The target is signal transduction protein TRAP from Aliicoccus persicus.

Target sequence: MYAVNGSLTAVDGKVEELKGYLLDASEHMNDVENCYCYLVGENEDDPNSVYIVEIWEDKTAHEASLQLDVFRDLIEKAKPIIAGMDNFPTVNVIGGKLIGR

Starting nanobody, numbered sequentially along the chain: QVQLQESGGGLVQAGGSLRLSCAASGSIASDAMWTWYRQAPGKQREWVATMSDLGLIIYASSVEGRFTLSRDNAKNTVYLQMNSLKPEDTAVYYCNLKTNGLEYWGQGTQVTVSS

In silico complex, binder last:
């Protein structure tokens, strides 16, 4: 499994709109077999950013994600209101607990 | 260890063009994310454009349509083509690279746009 963490920063006053686009995308991820986790979150100390936690089958599955219609649609809608992007170190998962089956 | 070398800044008249370069020395991983920032005197640093680790390019609305970010993979270099420059584009431009869980900054290059 391959874990990816990142964030998007919204243009001032647009963070709720950006959250909406990401939450809509996350609901469509239920149909993506090689995506194991797609969580949308917030951080009280960084209120204008939206955080994403992803777990993919492997690195190749993550790299192919830009070909998915859900992500192309997300990017097209969100582009005008994005004011920043950040990534955290990627993780090759070597063990642990994942909720559910 | 990665070091960033910025170049291409200078003085230009309004409506003119400049091309900034940021070259990375050393090994960079496939997860490289490149960002340009700028900072005018007395102002906070402003995000300009990012090329994500998947190759998606996103611009700040203030520069979209005028600036183009591109990459030469063989040279580990990104370029910021700046067209239709305005006096408000005057700033020190900084290159930022995130790769292998580390963050690197260039020293900055001055862009001055005269009216």
């Amino acid at each position: 499994m391959y874990a990816v963490n990142g964030s998007l920063t919204a243009v001032d006053g647009k963070v709720e709109e950006l959250k909406g686009y990401l939450l809509d995308a996350s609901e469509h991820m239920n149909d993506v077999e090689n995506c194991y986790c797609y969580l949308v979150g917030e951080n009280e100390d960084d209120p204008n950013s939206v955080y994403i936690v992803e777990i993919w089958e492997d690195k190749t599955a993550h790299e192919a994600s830009l070909q998915l219609d859900v992500f192309r649609d997300l990017i097209e809608k969100a582009k005008p209101i994005i004011a920043g992007m950040d990534n955290f170190p990627t993780v090759n998962v070597i063990g642990g607990k994942l909720i559910g089956r | 260890q990665v070091q960033l070398q910025e170049s291409g800044g200078g003085l230009v008249q309004a409506g003119g063009s400049l091309r900034l370069s940021c070259a990375a020395s050393g090994s960079i991983a496939s997860d490289a994310m490149w960002t340009w920032y700028r900072q005018a005197p007395g102002k906070q640093r402003e995000w300009v454009a990012t090329m994500s680790d998947l190759g998606l390019i996103i611009y700040a609305s203030s520069v979209e349509g005028r600036f183009t970010l591109s990459r030469d993979n063989a040279k580990n270099t990104v370029y910021l083509q700046m067209n239709s420059l305005k006096p408000e584009d005057t700033a020190v431009y900084y290159c930022n690279l995130k790769t292998n869980g580390l963050e690197y900054w260039g020293q900055g290059t001055q862009v001055t746009v005269s009216s």

Every structure here is computed, so each effect on binding is a prediction rather than a measurement.

The first mutant combines L54→A in CDR2 with L102→V in CDR3 and comes out ahead in the prediction. The starting nanobody cannot be placed reliably on the target, but now A54 rests against the target's helical E63, while V102 finds no lasting partner. A smaller side chain may let CDR2 approach the helix, though neither swap is tested alone. This mutant becomes the baseline.

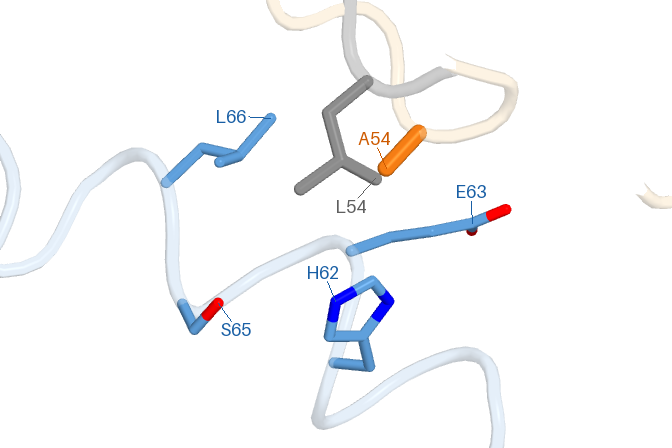
L54→A near target H62, E63, S65 and L66, with the old side chain gray, the new one orange and target residues blue. Only one of the repeated predictions is pictured each time, with dashes for its possible hydrogen bonds; some don't hold up in repeat predictions, and the text doesn't count them.

With M33→L in CDR1, the design ranks far better. Leucine lies against the same target strand residues as methionine, M85, D86 and N87, and the binder's D31 gains a backbone hydrogen bond to target N87. The shorter, less flexible side chain may seat the loop more precisely on the strand. L33 joins the baseline.

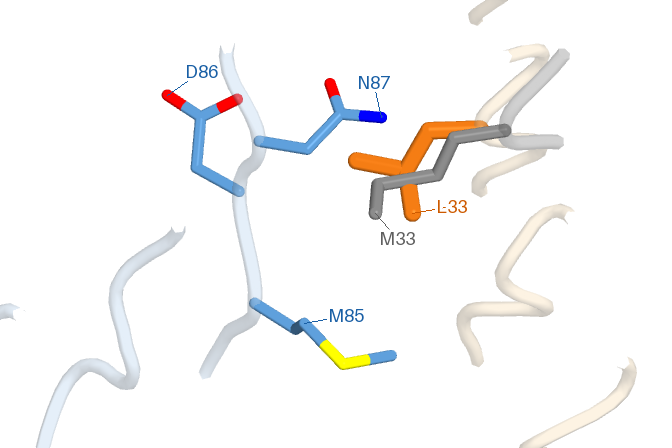
M33→L beside target M85, D86 and N87.

G101→Y in CDR3 ranks worse. Glycine only grazes the target's loop residue P89, whereas tyrosine leans on it. Aromatic rings often pair well with proline, so the added contact does not explain the setback; the loop may need glycine's backbone freedom. G101 stays.

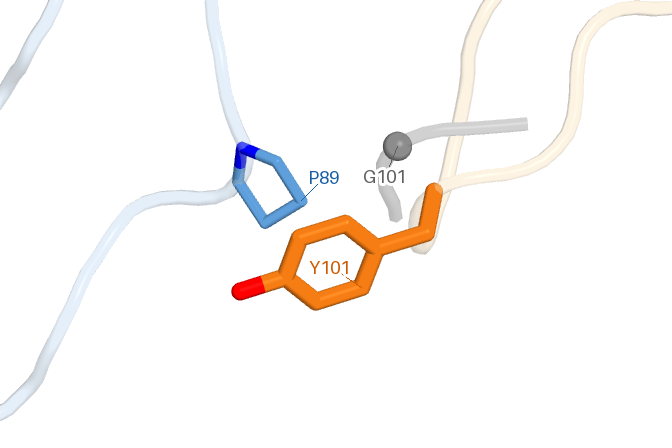
G101→Y beside target P89.

Pairing K98→R with G101→W, both in CDR3, puts the mutant far behind in the prediction. The baseline's K98 forms a salt bridge with target D86 and a hydrogen bond to the backbone of target N87. Arginine keeps only the link to D86, while tryptophan covers target F88 and P89. The binder's D31 also loses its bond to N87 and meets P89. The added surface apparently cannot make up for the lost hydrogen bonds, and both swaps are dropped.

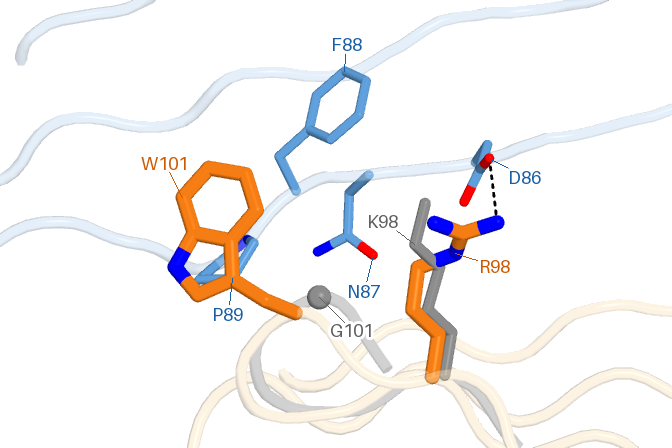
K98→R and G101→W with target D86, N87, F88 and P89.

A mutant carrying D31→E in CDR1 and S52→Y in CDR2 ranks far worse. The longer E31 hydrogen-bonds to target Y2 and T90 in place of N87, and Y52 skims target N87 where serine skimmed M85. Binder W47 and I58 gain contacts, but L33 leaves target M85, L56 leaves target I75, and D53 loses its salt bridge to target K59. The larger residues seem to shift the whole interface, and the baseline stands.

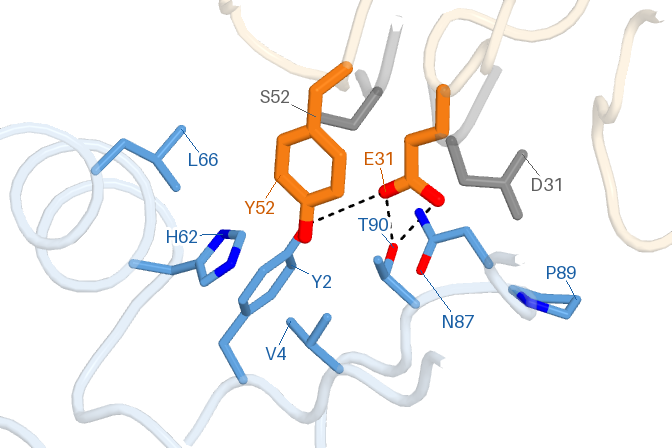
D31→E and S52→Y with target Y2, H62, L66, N87 and T90.

The CDR3 swaps N100→S and G101→I also come out far behind in the prediction. Both original residues brush target P89; serine now sits against F88 and P89, while isoleucine has no consistent partner. Binder K98 loses its bond to the target's N87 backbone, and binder D53 its bridge to K59. A branched residue replacing glycine could reshape the loop, but the serine may contribute too. Neither is kept.

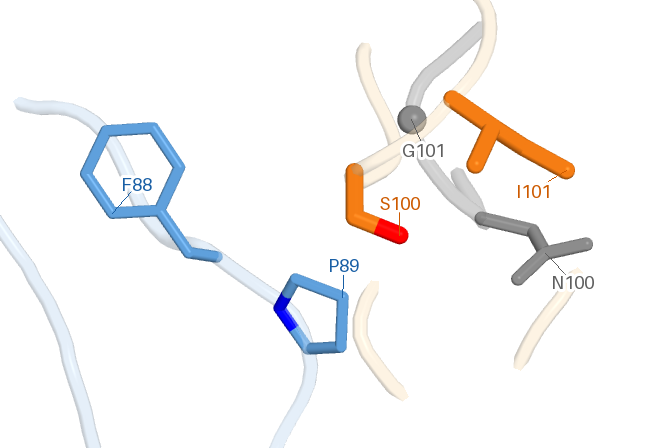
N100→S and G101→I near target F88 and P89, with the old binder overlaid on the new pose.

Making G55→F and L56→F together in CDR2 ranks far worse. In the baseline, G55 lightly meets target L66, and L56 nestles among target L66, F71, I75 and M85. The mutant has no dependable placement. The patch is hydrophobic, but adjacent rings may be too bulky for it, or the loop may depend on glycine. The baseline is unchanged.

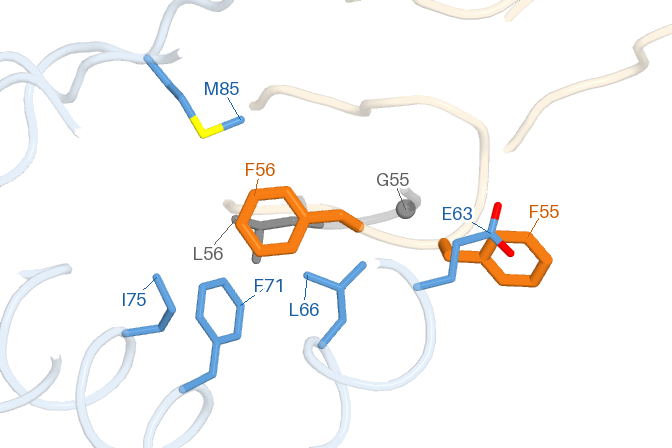
G55→F and L56→F with target E63, L66, F71, I75 and M85.

S30→E in CDR1, combined with K98→R, falls behind in the prediction. Glutamate turns a glancing contact with target K59 into a salt bridge. Arginine again keeps the bridge to target D86 but misses the N87 backbone. That loss may outweigh the new charge pair, although the effects are not separated. Both swaps are set aside.

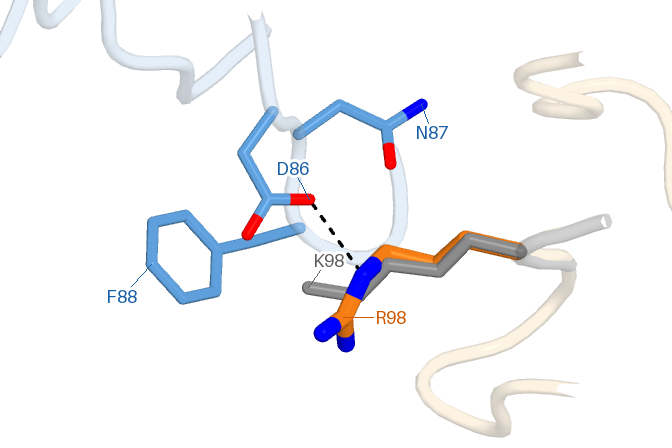
K98→R beside target D86, N87 and F88.

For D31→R with G101→A, the ranking is far worse. R31 lies against target N87 and T90 without aspartate's backbone hydrogen bond, and A101 gives up glycine's faint contact with target P89. The binder's N100 gains hydrogen bonds to target T90, but its L33 slips off M85. New bonds at this target loop seem a poor trade for the hold on the strand, and the baseline remains.

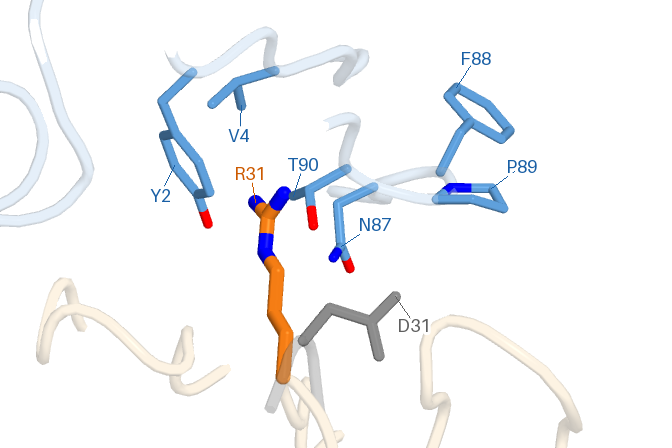
D31→R among target Y2, N87, F88, P89 and T90.

On its own, K98→N ranks worse. Asparagine hydrogen-bonds to target D86, but lacks lysine's charge and its bond to the N87 backbone. The effects spread: binder D53 parts from target K59, binder L56 leaves I75 and M85, and binder E64 nears the like-charged target E76. Despite fresh contacts from binder W47 and I58, lysine appears better at holding the nanobody in register, and it is retained.

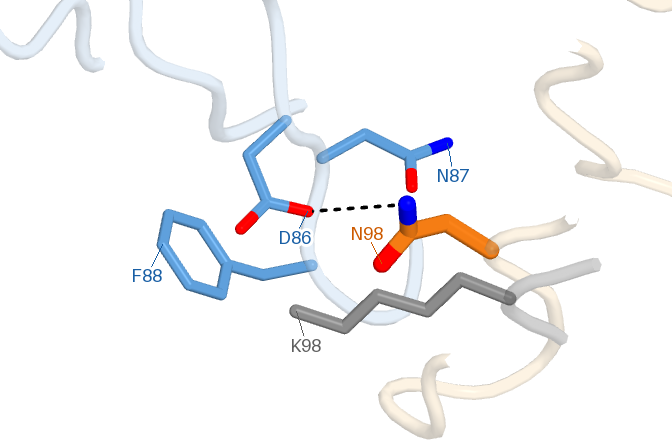
K98→N beside target D86, N87 and F88.

D31→T with S52→K lands far behind in the prediction. No reliable pose emerges to compare with the baseline, where D31 bonds to target N87 and S52 sits at the edge of target M85. A long, charged lysine may fit poorly beside that methionine, though the loss of aspartate could matter as much. Neither swap carries forward.

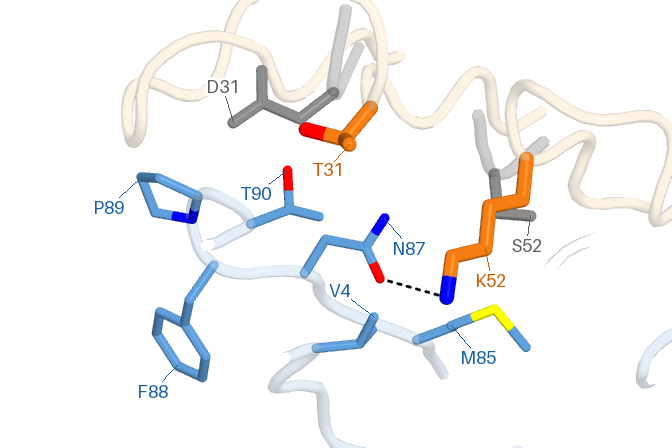
D31→T and S52→K with target M85, N87, F88, P89 and T90.

Combining I58→F in CDR2 with G101→A ranks far worse. I58 had rested on target I82 and G101 had grazed target P89, but the mutant's position is too uncertain to assign contacts. The ring may crowd the site, yet every earlier mutant lacking G101 also fell behind, so the cause is unresolved. The baseline holds.

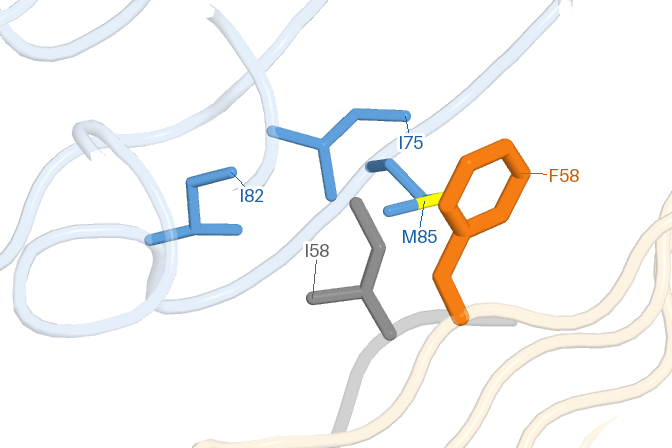
I58→F near target I75, I82 and M85.

The mutant with S30→W and G55→M comes out far behind in the prediction. Tryptophan presses against target K59, which serine only brushed, while methionine loses glycine's light contact with target L66. Binder L56 also leaves L66, and binder E64 separates from target K79. Added bulk may push CDR2 off the helix, and both swaps are discarded.

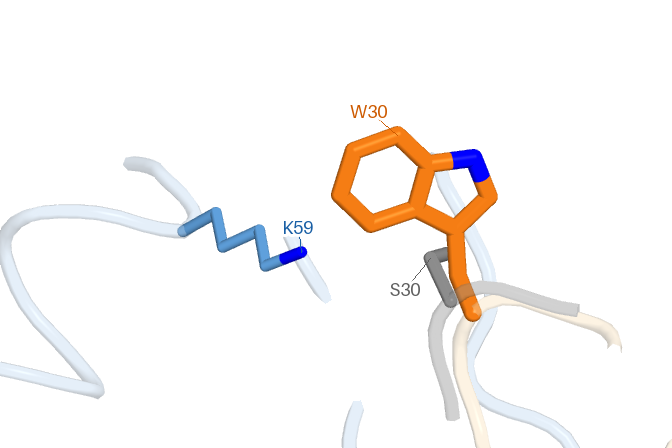
S30→W beside target K59.

A54→L together with G55→F ranks far worse. The small baseline residues sit by target E63 and L66, and enlarging both leaves the nanobody without a trustworthy pose. The starting design, which also has L54, was similarly unsettled. This suggests little room against the helix, without isolating either position. A54 and G55 stay.

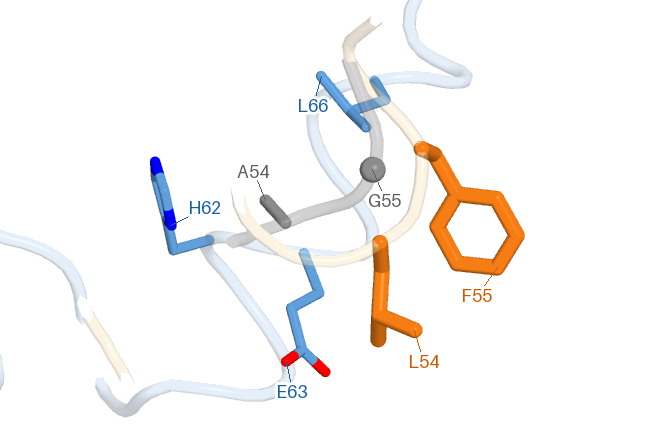
A54→L and G55→F near target H62, E63 and L66, with the mutant overlaid on the baseline's pose.

Swapping S30→T and N100→I leaves the design far behind in the prediction. Threonine drifts from target K59, while isoleucine makes fuller contact with target P89 than asparagine did. Binder D31 gains a hydrogen bond to target T90, but the bridge from binder D53 to K59 and the bond from binder K98 to N87 both disappear. Those losses plausibly dominate, and the baseline is kept.

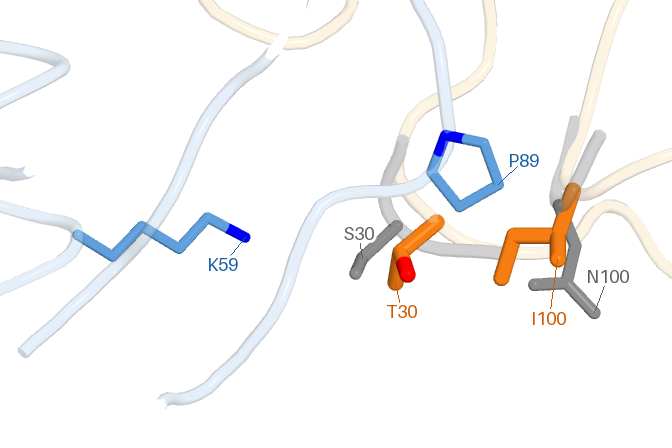
S30→T and N100→I with target K59 and P89.

K98→F alone ranks far worse. Phenylalanine can supply neither the salt bridge to target D86 nor the hydrogen bond to the target's N87 backbone, and no convincing pose results. Alongside the milder setback with asparagine, this points to a site that needs a polar partner, preferably a positive one. K98 remains.

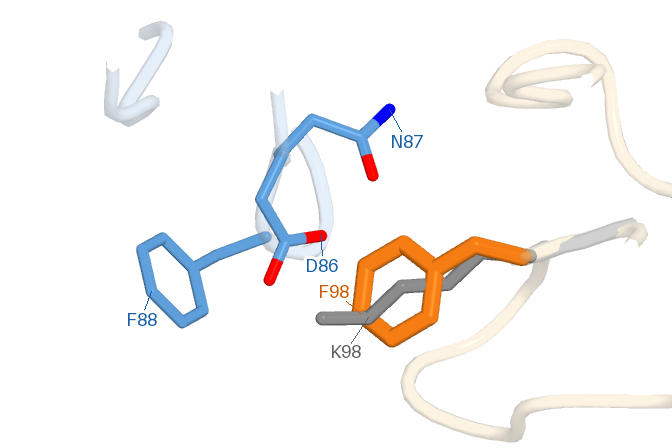
K98→F near target D86, N87 and F88, with the mutant overlaid on the baseline's pose.

With A32→L in CDR1 and I58→L in CDR2, the mutant comes out ahead in the prediction. L32 just reaches target N87, where alanine had no regular contact. L58 keeps isoleucine's contact with target I82 and adds I75 and M85, suggesting that leucine's branching better fits this hydrophobic patch. Binder D31 gains hydrogen bonds to the side chain and backbone of target T90, while binder E64 loses its snug contact with K79 but forms a salt bridge with it in this model. The gain belongs to the pair, and both swaps are kept.

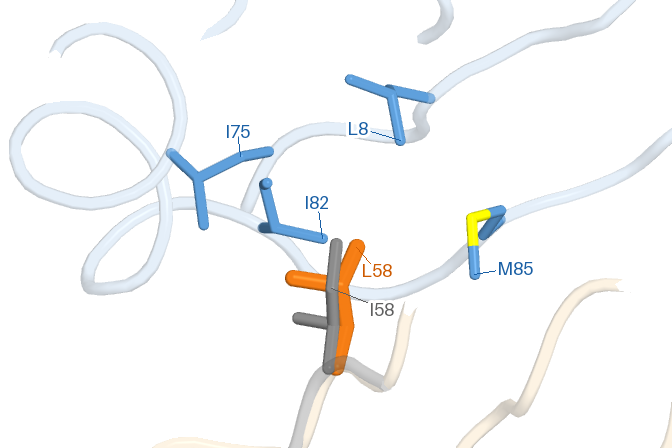
I58→L among target L8, I75, I82 and M85.

This mutant is the best overall. It carries A32→L, M33→L, L54→A, I58→L and L102→V, ranks far better than the start, and has a confidently predicted interface.

Final sequence: QVQLQESGGGLVQAGGSLRLSCAASGSIASDLLWTWYRQAPGKQREWVATMSDAGLILYASSVEGRFTLSRDNAKNTVYLQMNSLKPEDTAVYYCNLKTNGVEYWGQGTQVTVSS

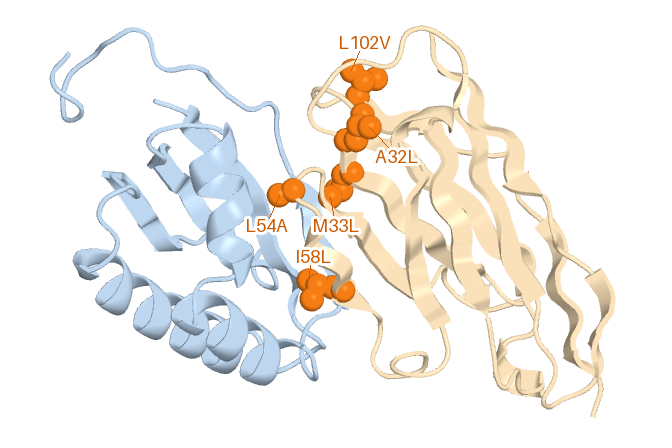
The final complex, with the target pale blue, the binder pale orange and side chains that differ from the start as orange spheres.

The predictions favor a binder that grips the target's strand from A83 to N87 and the helices beside it. Lysine suits binder position 98, pairing with target D86 while bonding to the N87 backbone. Leucine at 33 lies along the same stretch, and aspartate at 31 hydrogen-bonds to target N87 and T90. The hydrophobic surface formed by target L66, I75, I82 and M85 is served by leucines at binder positions 56 and 58, with binder T50 on M85 and framework W47 across I82, A83 and G84. Acidic residues at binder positions 53 and 64 meet target K59 and K79.

The predictions also favor small residues at binder positions 52, 54 and 55, though that evidence comes from paired swaps, and glycine at 101. They argue against replacing K98, putting aromatic bulk into CDR2, or chasing contact with target F88 and P89 from CDR3. Extra contacts do not pay off in these models when they cost the hydrogen bonds to target N87 or the salt bridge to target K59.